Tuning a minibinder against a frog cystatin domain protein

The target was a cystatin domain-containing protein from the frog group Hyloidea. Its binding site combined hydrophobic strand and loop residues with a scattering of charged side chains, and a 66-residue minibinder lay across it with two helices.

Target sequence: MKLFVLFFTLITFCYCAVEEELIVPEVAHITGGWKALPLNSRKVINMVMLLQNTYNKNSNSLYWSKFTKVEEASVQVTNGISYRFTVIVEPTGCLKEEDFKNCKTPGFDDIPVEKCHYVLREMAPKFKPVIIGKACEQM

Starting binder: SEEQRRADFLWFYADLEQYLQNYYREQVESGNAGDPAALAAELQRIFEDKADEFREYLGLEGFQVQ

Predicted starting complex, target first:
């Protein structure tokens, strides 16, 4: 326990000197920084599927949307385990009464593709993922 | 490189351990722990599970922290 605190204290002293210049050097030991996740990892695949299901459940659209690409995935430990994802969301021409996995109808030309940024967090004690941030922009 | 992946794992491992130790202390000090021994065992299980998950996607199965 004390070993990690001791190292952290020494690193924090160095950060204080750099922080006054508003520049954090590459060599600084900043705990909790965002680290890239492999986009083909089981964790990324499972969380993106959760996000897709949530997107469609909360959408006011009559049509399914598909998450067609993951552009970024990152992890950080701060107040829990936080995950950040950037995904491409494409509309379909399939009504939500239809089966999602059999949807092959392309979306209407005047409905834009979106880029959505998500932040999820898993916190003690359950570590159940909760979406804490969502921002989408039309492409 | 494997060296960078081990470094990333070690930072994750240390940060998660600290988070869980702080959570444990807060629950005990606030009287919300119920059975502290049971809480510690559950948090240790969660810690090990998350560490194994992180090893898997970094390709570090078998890498152990001393």
């Amino acid at each position: 326990m004390k070993l990690f605190v001791l190292f952290f204290t020494l690193i924090t002293f160095c950060y204080c000197a750099v922080e006054e210049e508003l520049i954090v050097p590459e060599v600084a030991h900043i705990t909790g920084g965002w680290k890239a996740l492999p986009l083909n990892s089981r964790k990324v695949i499972n969380m993106v599927m959760l996000l897709q299901n949530t997107y469609n459940k909360n959408s006011n659209s009559l049509y399914w949307s598909k998450f067609t690409k993951v552009e970024e995935a990152s992890v950080q430990v701060t107040n829990g385990i936080s995950y950040r994802f950037t995904v491409i969301v494409e509309p379909t021409g399939c009504l939500k009464e239809e089966d999602f996995k059999n949807c092959k109808t392309p979306g209407f030309d005047d409905i834009p593709v979106e880029k959505c940024h998500y932040v999820l967090r898993e916190m003690a004690p359950k570590f159940k993922p909760v979406i804490i941030g969502k921002a989408c922009e039309q492409m | 490189s494997e060296e960078q992946r081990r470094a990333d794992f070690l930072w994750f491992y240390a940060d998660l351990e600290q988070y869980l130790q702080n959570y444990y202390r807060e629950q005990v000090e606030s009287g919300n722990a119920g059975d502290p021994a049971a809480l510690a065992a559950e948090l240790q299980r969660i810690f090990e599970d998350k560490a194994d998950e992180f090893r898997e996607y970094l390709g570090l199965e078998g890498f152990q922290v001393q």

Every structure and outcome here was computed, and none was measured in a lab. Each mutant was made from, and compared with, the best design so far, called the parent sequence.

1. The predicted binding call for Y23D was a large loss. In the binder's first helix, Y23 had rested against target loop residues A124 and P125. Aspartate is short and charged, probably a poor partner for that nonpolar surface, and the mutant could not be placed reliably on the target.

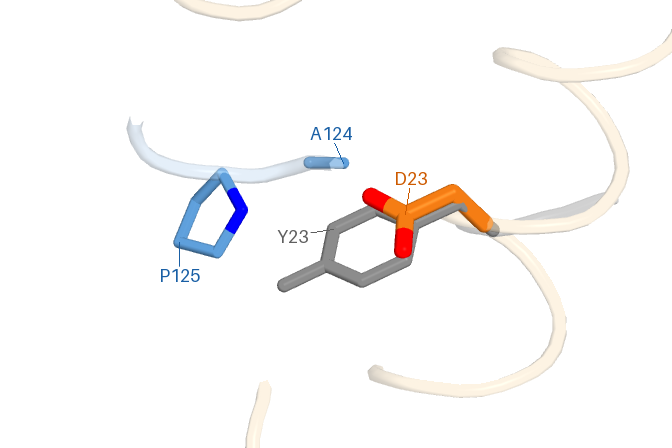
Y23D laid onto the parent's pose near target A124 and P125, with the old side chain gray, the new one orange and target residues blue. In every panel, a dashed line is a polar contact in that particular model; the text goes by what most predictions agree on, which may be fewer bonds.

2. When K50E was introduced into the parent sequence, predicted binding was greatly weakened. From the second helix, K50 had touched target I81 and F127 and formed a salt bridge with E122, despite the target's positive K43 nearby. The mutant's pose was uncertain, but glutamate may have repelled E122 and suited the hydrophobic neighbors poorly.

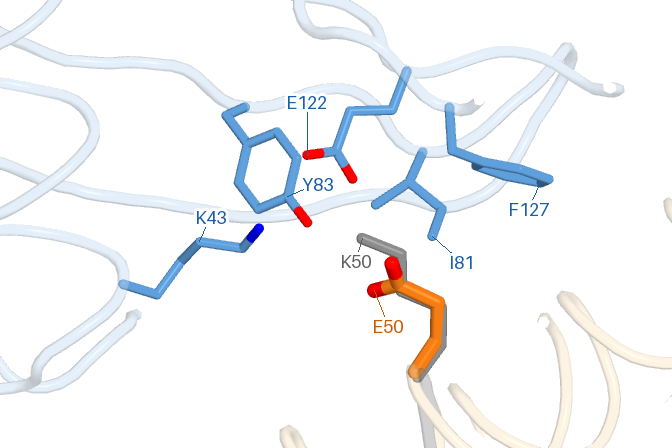
K50E on the parent's pose, with target K43, I81, E122 and F127.

3. With Y23M, the computed affinity fell. No dependable pose emerged to show what methionine did. Although nonpolar, its flexible chain may have covered target A124 and P125 less well than the flat tyrosine ring.

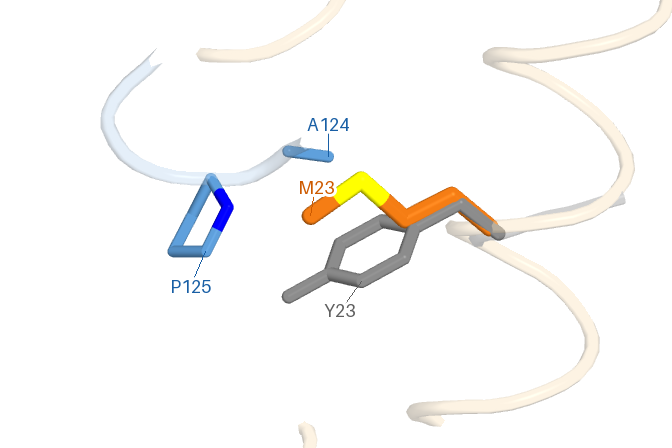
Y23M on the parent's pose, beside target A124 and P125.

4. According to the prediction, Q21T made the binder about as good at holding the target as before. Neither glutamine nor threonine kept a steady target contact from this first-helix position. The pose shifted and binder D8 lost its salt bridge to target K35, apparently at little cost. The substitution was not kept.

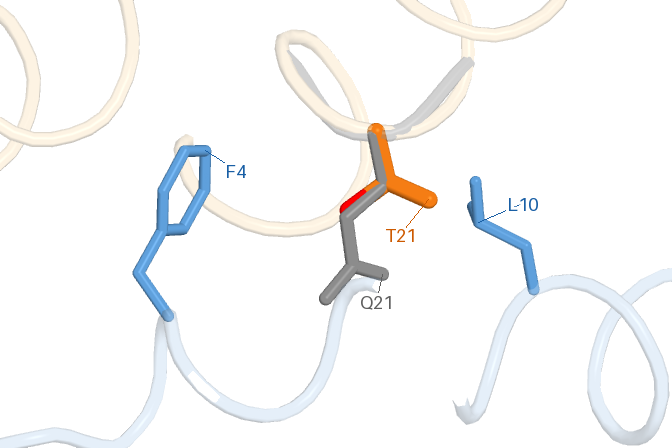
Q21T with target F4 and L10, the old binder overlaid on the new pose.

5. The Y23R substitution underperformed the parent sequence in predicted binding. Arginine put a long, charged chain where the ring had met target A124 and P125, and the binder's placement became unclear. Length alone seemed unable to replace an aromatic face.

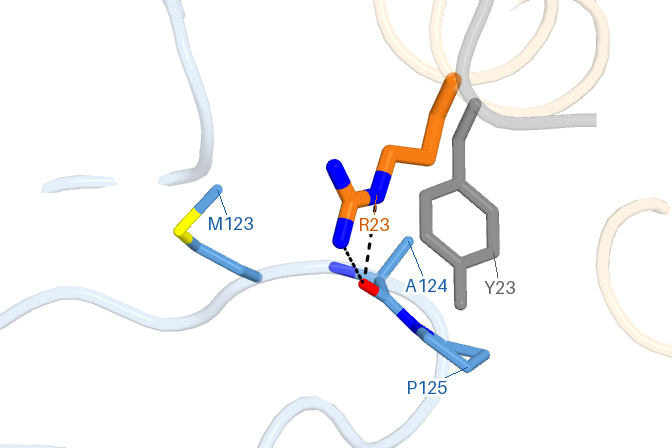
Y23R near target M123, A124 and P125.

6. The Y19I mutant showed sharply reduced binding in the prediction. In the first helix, Y19 had nestled among target N79, G80, A124 and F127 and hydrogen-bonded to the A124 backbone. Isoleucine has neither the reach nor the hydroxyl for that arrangement, which may explain why no convincing pose emerged.

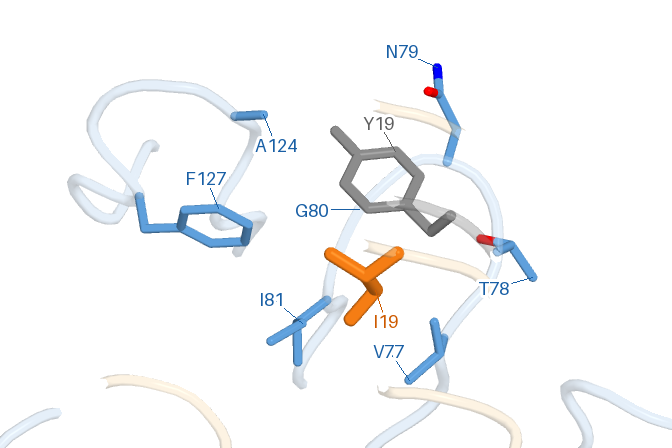
Y19I on the parent's pose, among target N79, G80, A124 and F127.

7. The computed binding call for Y57K was a large loss. In the second helix, Y57 had leaned on target L37 and K43. The mutant had no reliable pose, but a positive charge was probably unwelcome between a leucine and another lysine.

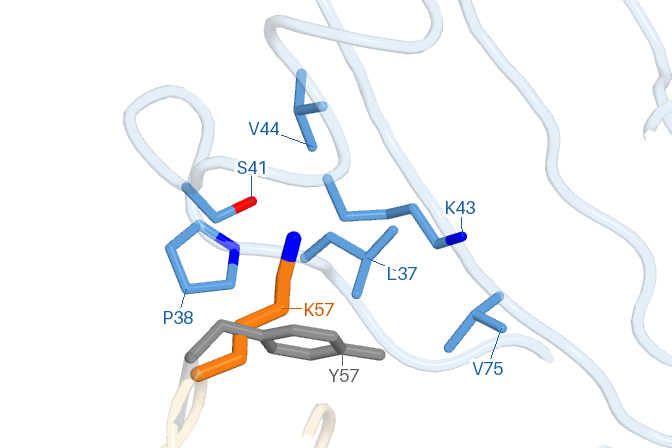
Y57K on the parent's pose, near target L37, S41 and K43.

8. When Y19F was introduced, modelled binding was severely weakened. Phenylalanine kept the ring and removed only the hydroxyl, yet the binder could no longer be placed with confidence. This suggested that the hydrogen bond to the target's A124 backbone was central to the tyrosine's role.

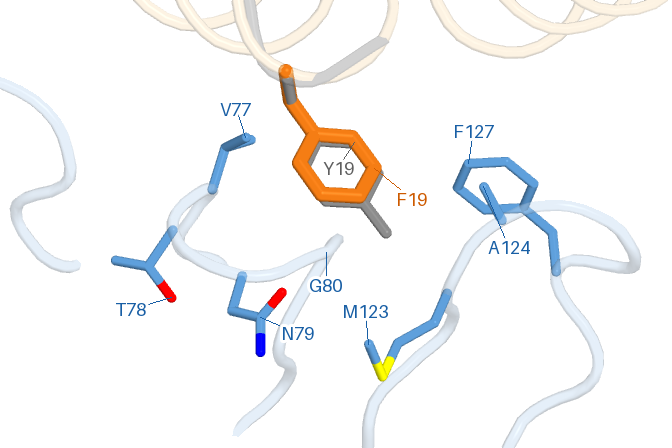
Y19F on the parent's pose, with target N79, G80, A124 and F127.

9. With K50V, the expected affinity fell steeply, and the pose was left unresolved. Valine could not pair with target E122, and was probably too short to take over lysine's packing against I81 and F127. Its branching near the backbone is also less favorable in a helix.

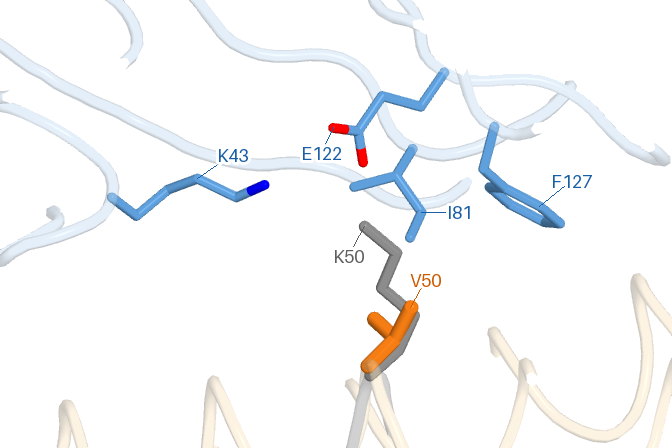
K50V on the parent's pose, facing target K43, I81, E122 and F127.

10. According to the prediction, F54I made the binder worse at holding the target. In the second helix, F54 had pressed against target strand residue V75. The mutant gave no trustworthy pose, but since isoleucine is also hydrophobic, the ring's reach or shape probably mattered.

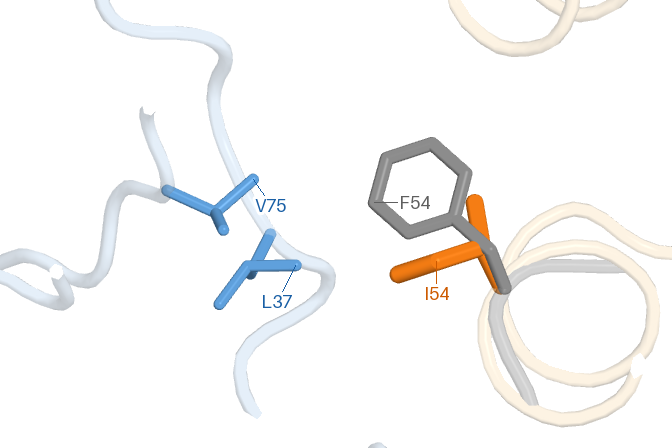
F54I on the parent's pose, beside target L37 and V75.

11. The Y57M substitution far outperformed the parent sequence in predicted binding, and was carried forward. Methionine kept the contacts with target L37 and K43 and added S41. The pose shifted, bringing binder F54 onto L37, though it also put binder E53 near the like-charged target E122. A slimmer, flexible nonpolar chain may have let the second helix settle more snugly.

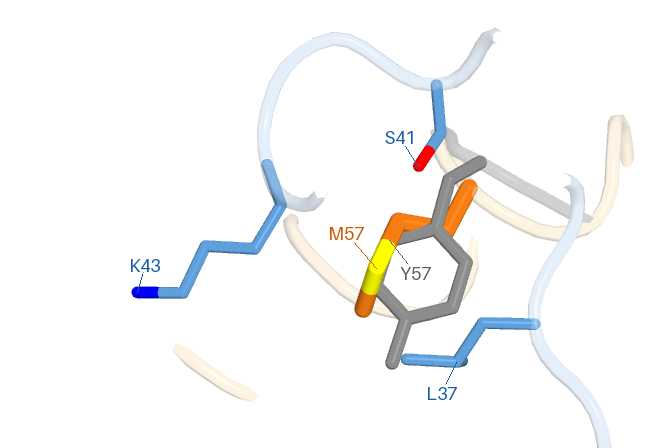
Y57M with target L37, S41 and K43, the old binder overlaid on the new pose.

12. The Q64P mutant showed essentially unchanged binding in the prediction, and was not kept. This binder loop position made no lasting target contact with either side chain. A shift in pose separated binder E53 from target E122, without evident benefit.

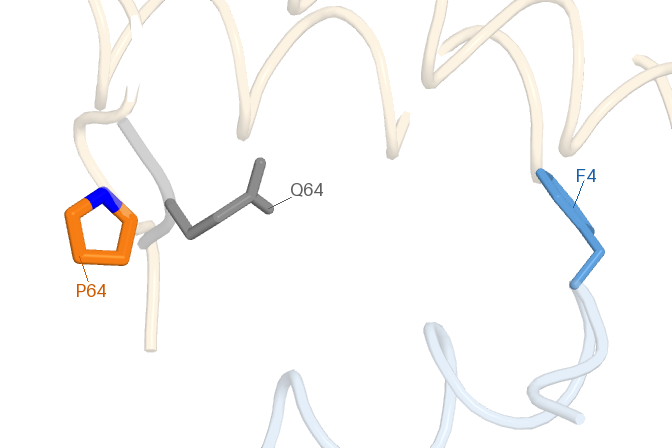
Q64P shown with target F4.

13. The predicted binding call for F12K was a large loss. In the first helix, F12 had covered target V77 and I81, whereas lysine touched K35, V75 and V77. As the pose moved, binder F54 left target L37 and V75 for I81, and binder E56 gained packing on target R42 and a hydrogen bond to its backbone. These additions apparently could not offset putting a charge on the hydrophobic strands.

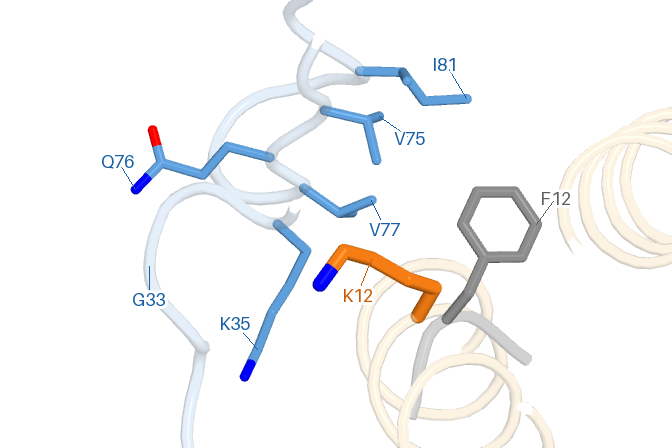
F12K among target K35, V75, V77 and I81.

14. When K50F was introduced, computed binding was left essentially unchanged, so lysine stayed. Phenylalanine retained the contacts with target I81 and F127 and traded the E122 salt bridge for packing, while binder E53 moved away from E122. Set beside glutamate and valine, tried in an earlier parent, this suggested that the salt bridge was dispensable if the side chain offered enough nonpolar reach.

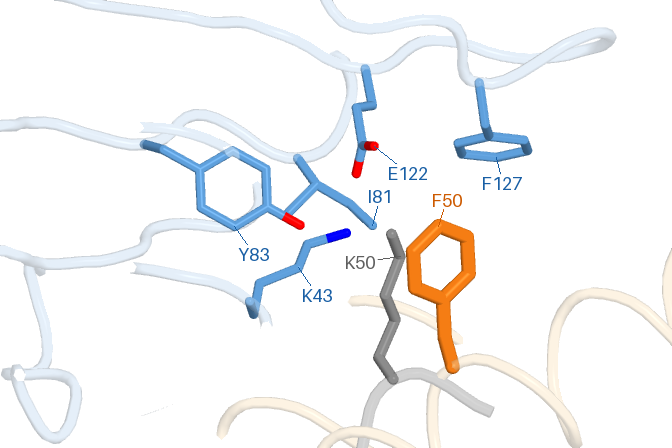
K50F facing target K43, I81, E122 and F127.

15. With Y19S, the predicted affinity dropped sharply, and no reliable pose remained. Serine has a hydroxyl, but was presumably too short to reach the target's A124 backbone or fill the space by N79, G80 and F127. The position seemed to need ring and hydroxyl together.

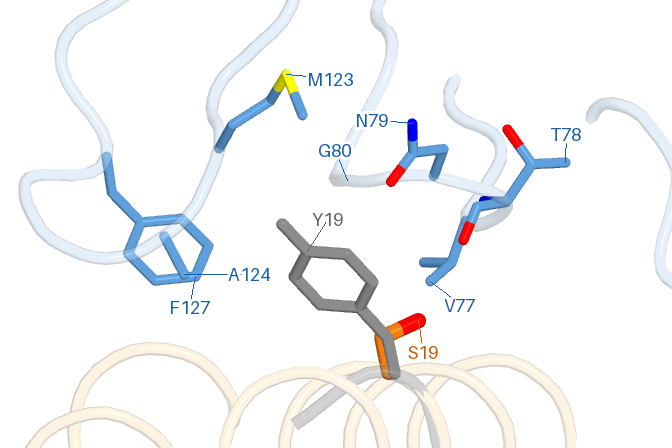
Y19S on the parent's pose, among target N79, G80, A124 and F127.

16. According to the prediction, Y23E made the binder worse at holding the target. Glutamate still touched target A124 but lost P125, and the shifted pose drew binder E53 away from target E122. As with the other substitutions here, losing the ring against proline was a likely cost.

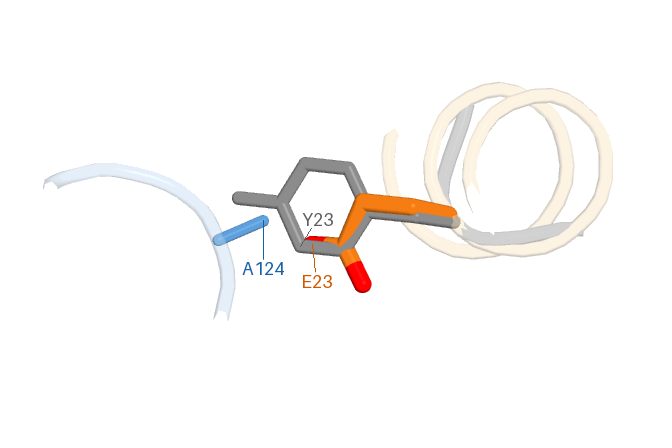
Y23E beside target A124, the old binder overlaid on the new pose.

17. The W11Q substitution outperformed the parent sequence in modelled binding, and was kept alongside Y57M. In the first helix, W11 had touched target T31 in the starting design but lay against K35 in this parent. Glutamine also contacted K35, in a shifted pose. A smaller polar chain may suit that charged neighbor, but the contacts did not explain the gain.

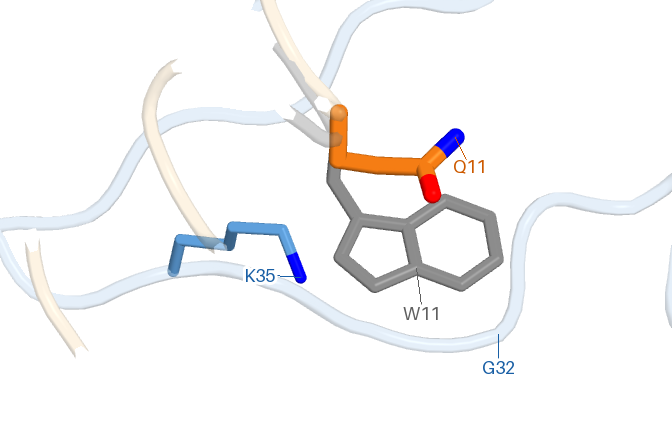
W11Q near target G32 and K35.

18. The I46A mutant showed improved binding in the prediction and became the parent sequence. Alanine preserved this second-helix position's contact with target F127. As the pose shifted, binder L16 also reached F127, binder L43 met target P125, and binder E42 formed a salt bridge with target K126. Trimming the side chain probably made room for its neighbors to engage the loop.

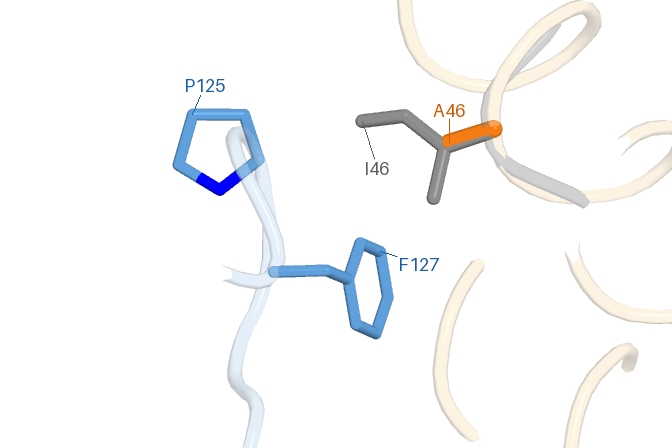
I46A with target P125 and F127, the old binder overlaid on the new pose.

19. The predicted binding call for M57Y was a loss, so methionine stayed. The restored tyrosine touched target L37 and K43 but exchanged S41 for P38, and binder Y23 lost its contact with target P125. The bulkier ring may have disturbed the fit elsewhere along the interface.

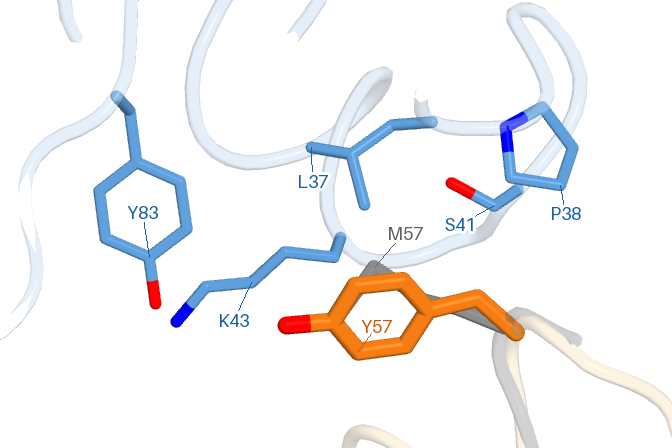
M57Y among target L37, P38, S41 and K43.

The best design overall was W11Q/I46A/Y57M, which ranked far above the start in predicted binding and had a confidently modelled interface.

Final binder: SEEQRRADFLQFYADLEQYLQNYYREQVESGNAGDPAALAAELQRAFEDKADEFREMLGLEGFQVQ

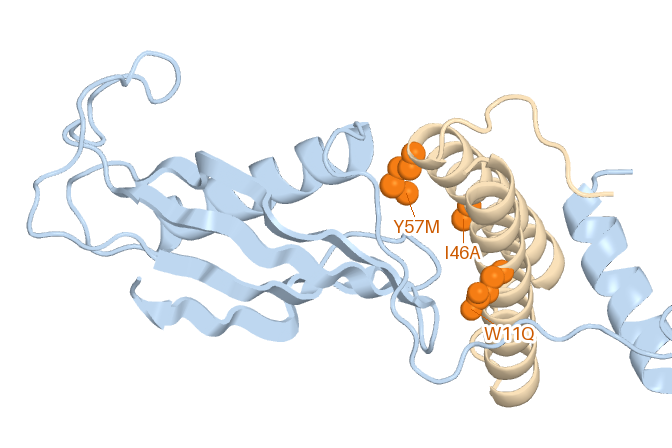
The final complex, with the target pale blue, the binder pale orange and the W11Q/I46A/Y57M side chains as orange spheres.

The predictions favored a binder that covered the target's hydrophobic strands and loops with aromatic side chains. Binder Y19 appeared to need both its ring and its hydrogen bond to the target's A124 backbone, and Y23 beat every replacement tried against target A124 and P125. Binder F12 covered target V77 and I81, while F54 covered L37 and V75. Binder position 50 seemed to need reach toward target I81 and F127, which either lysine or phenylalanine supplied.

Around that core, the predictions preferred less bulk on the binder: flexible methionine at 57, small alanine at 46 and polar glutamine at 11. Binder D8, E42, E53 and E56 formed salt bridges with target K35, K126, K43 and R42, respectively, although no mutant changed those acidic residues. The changes to avoid, by these predictions, were replacing the binder's rings at 19, 23 or 54, putting lysine at 12 or 57, and putting glutamate or valine at 50.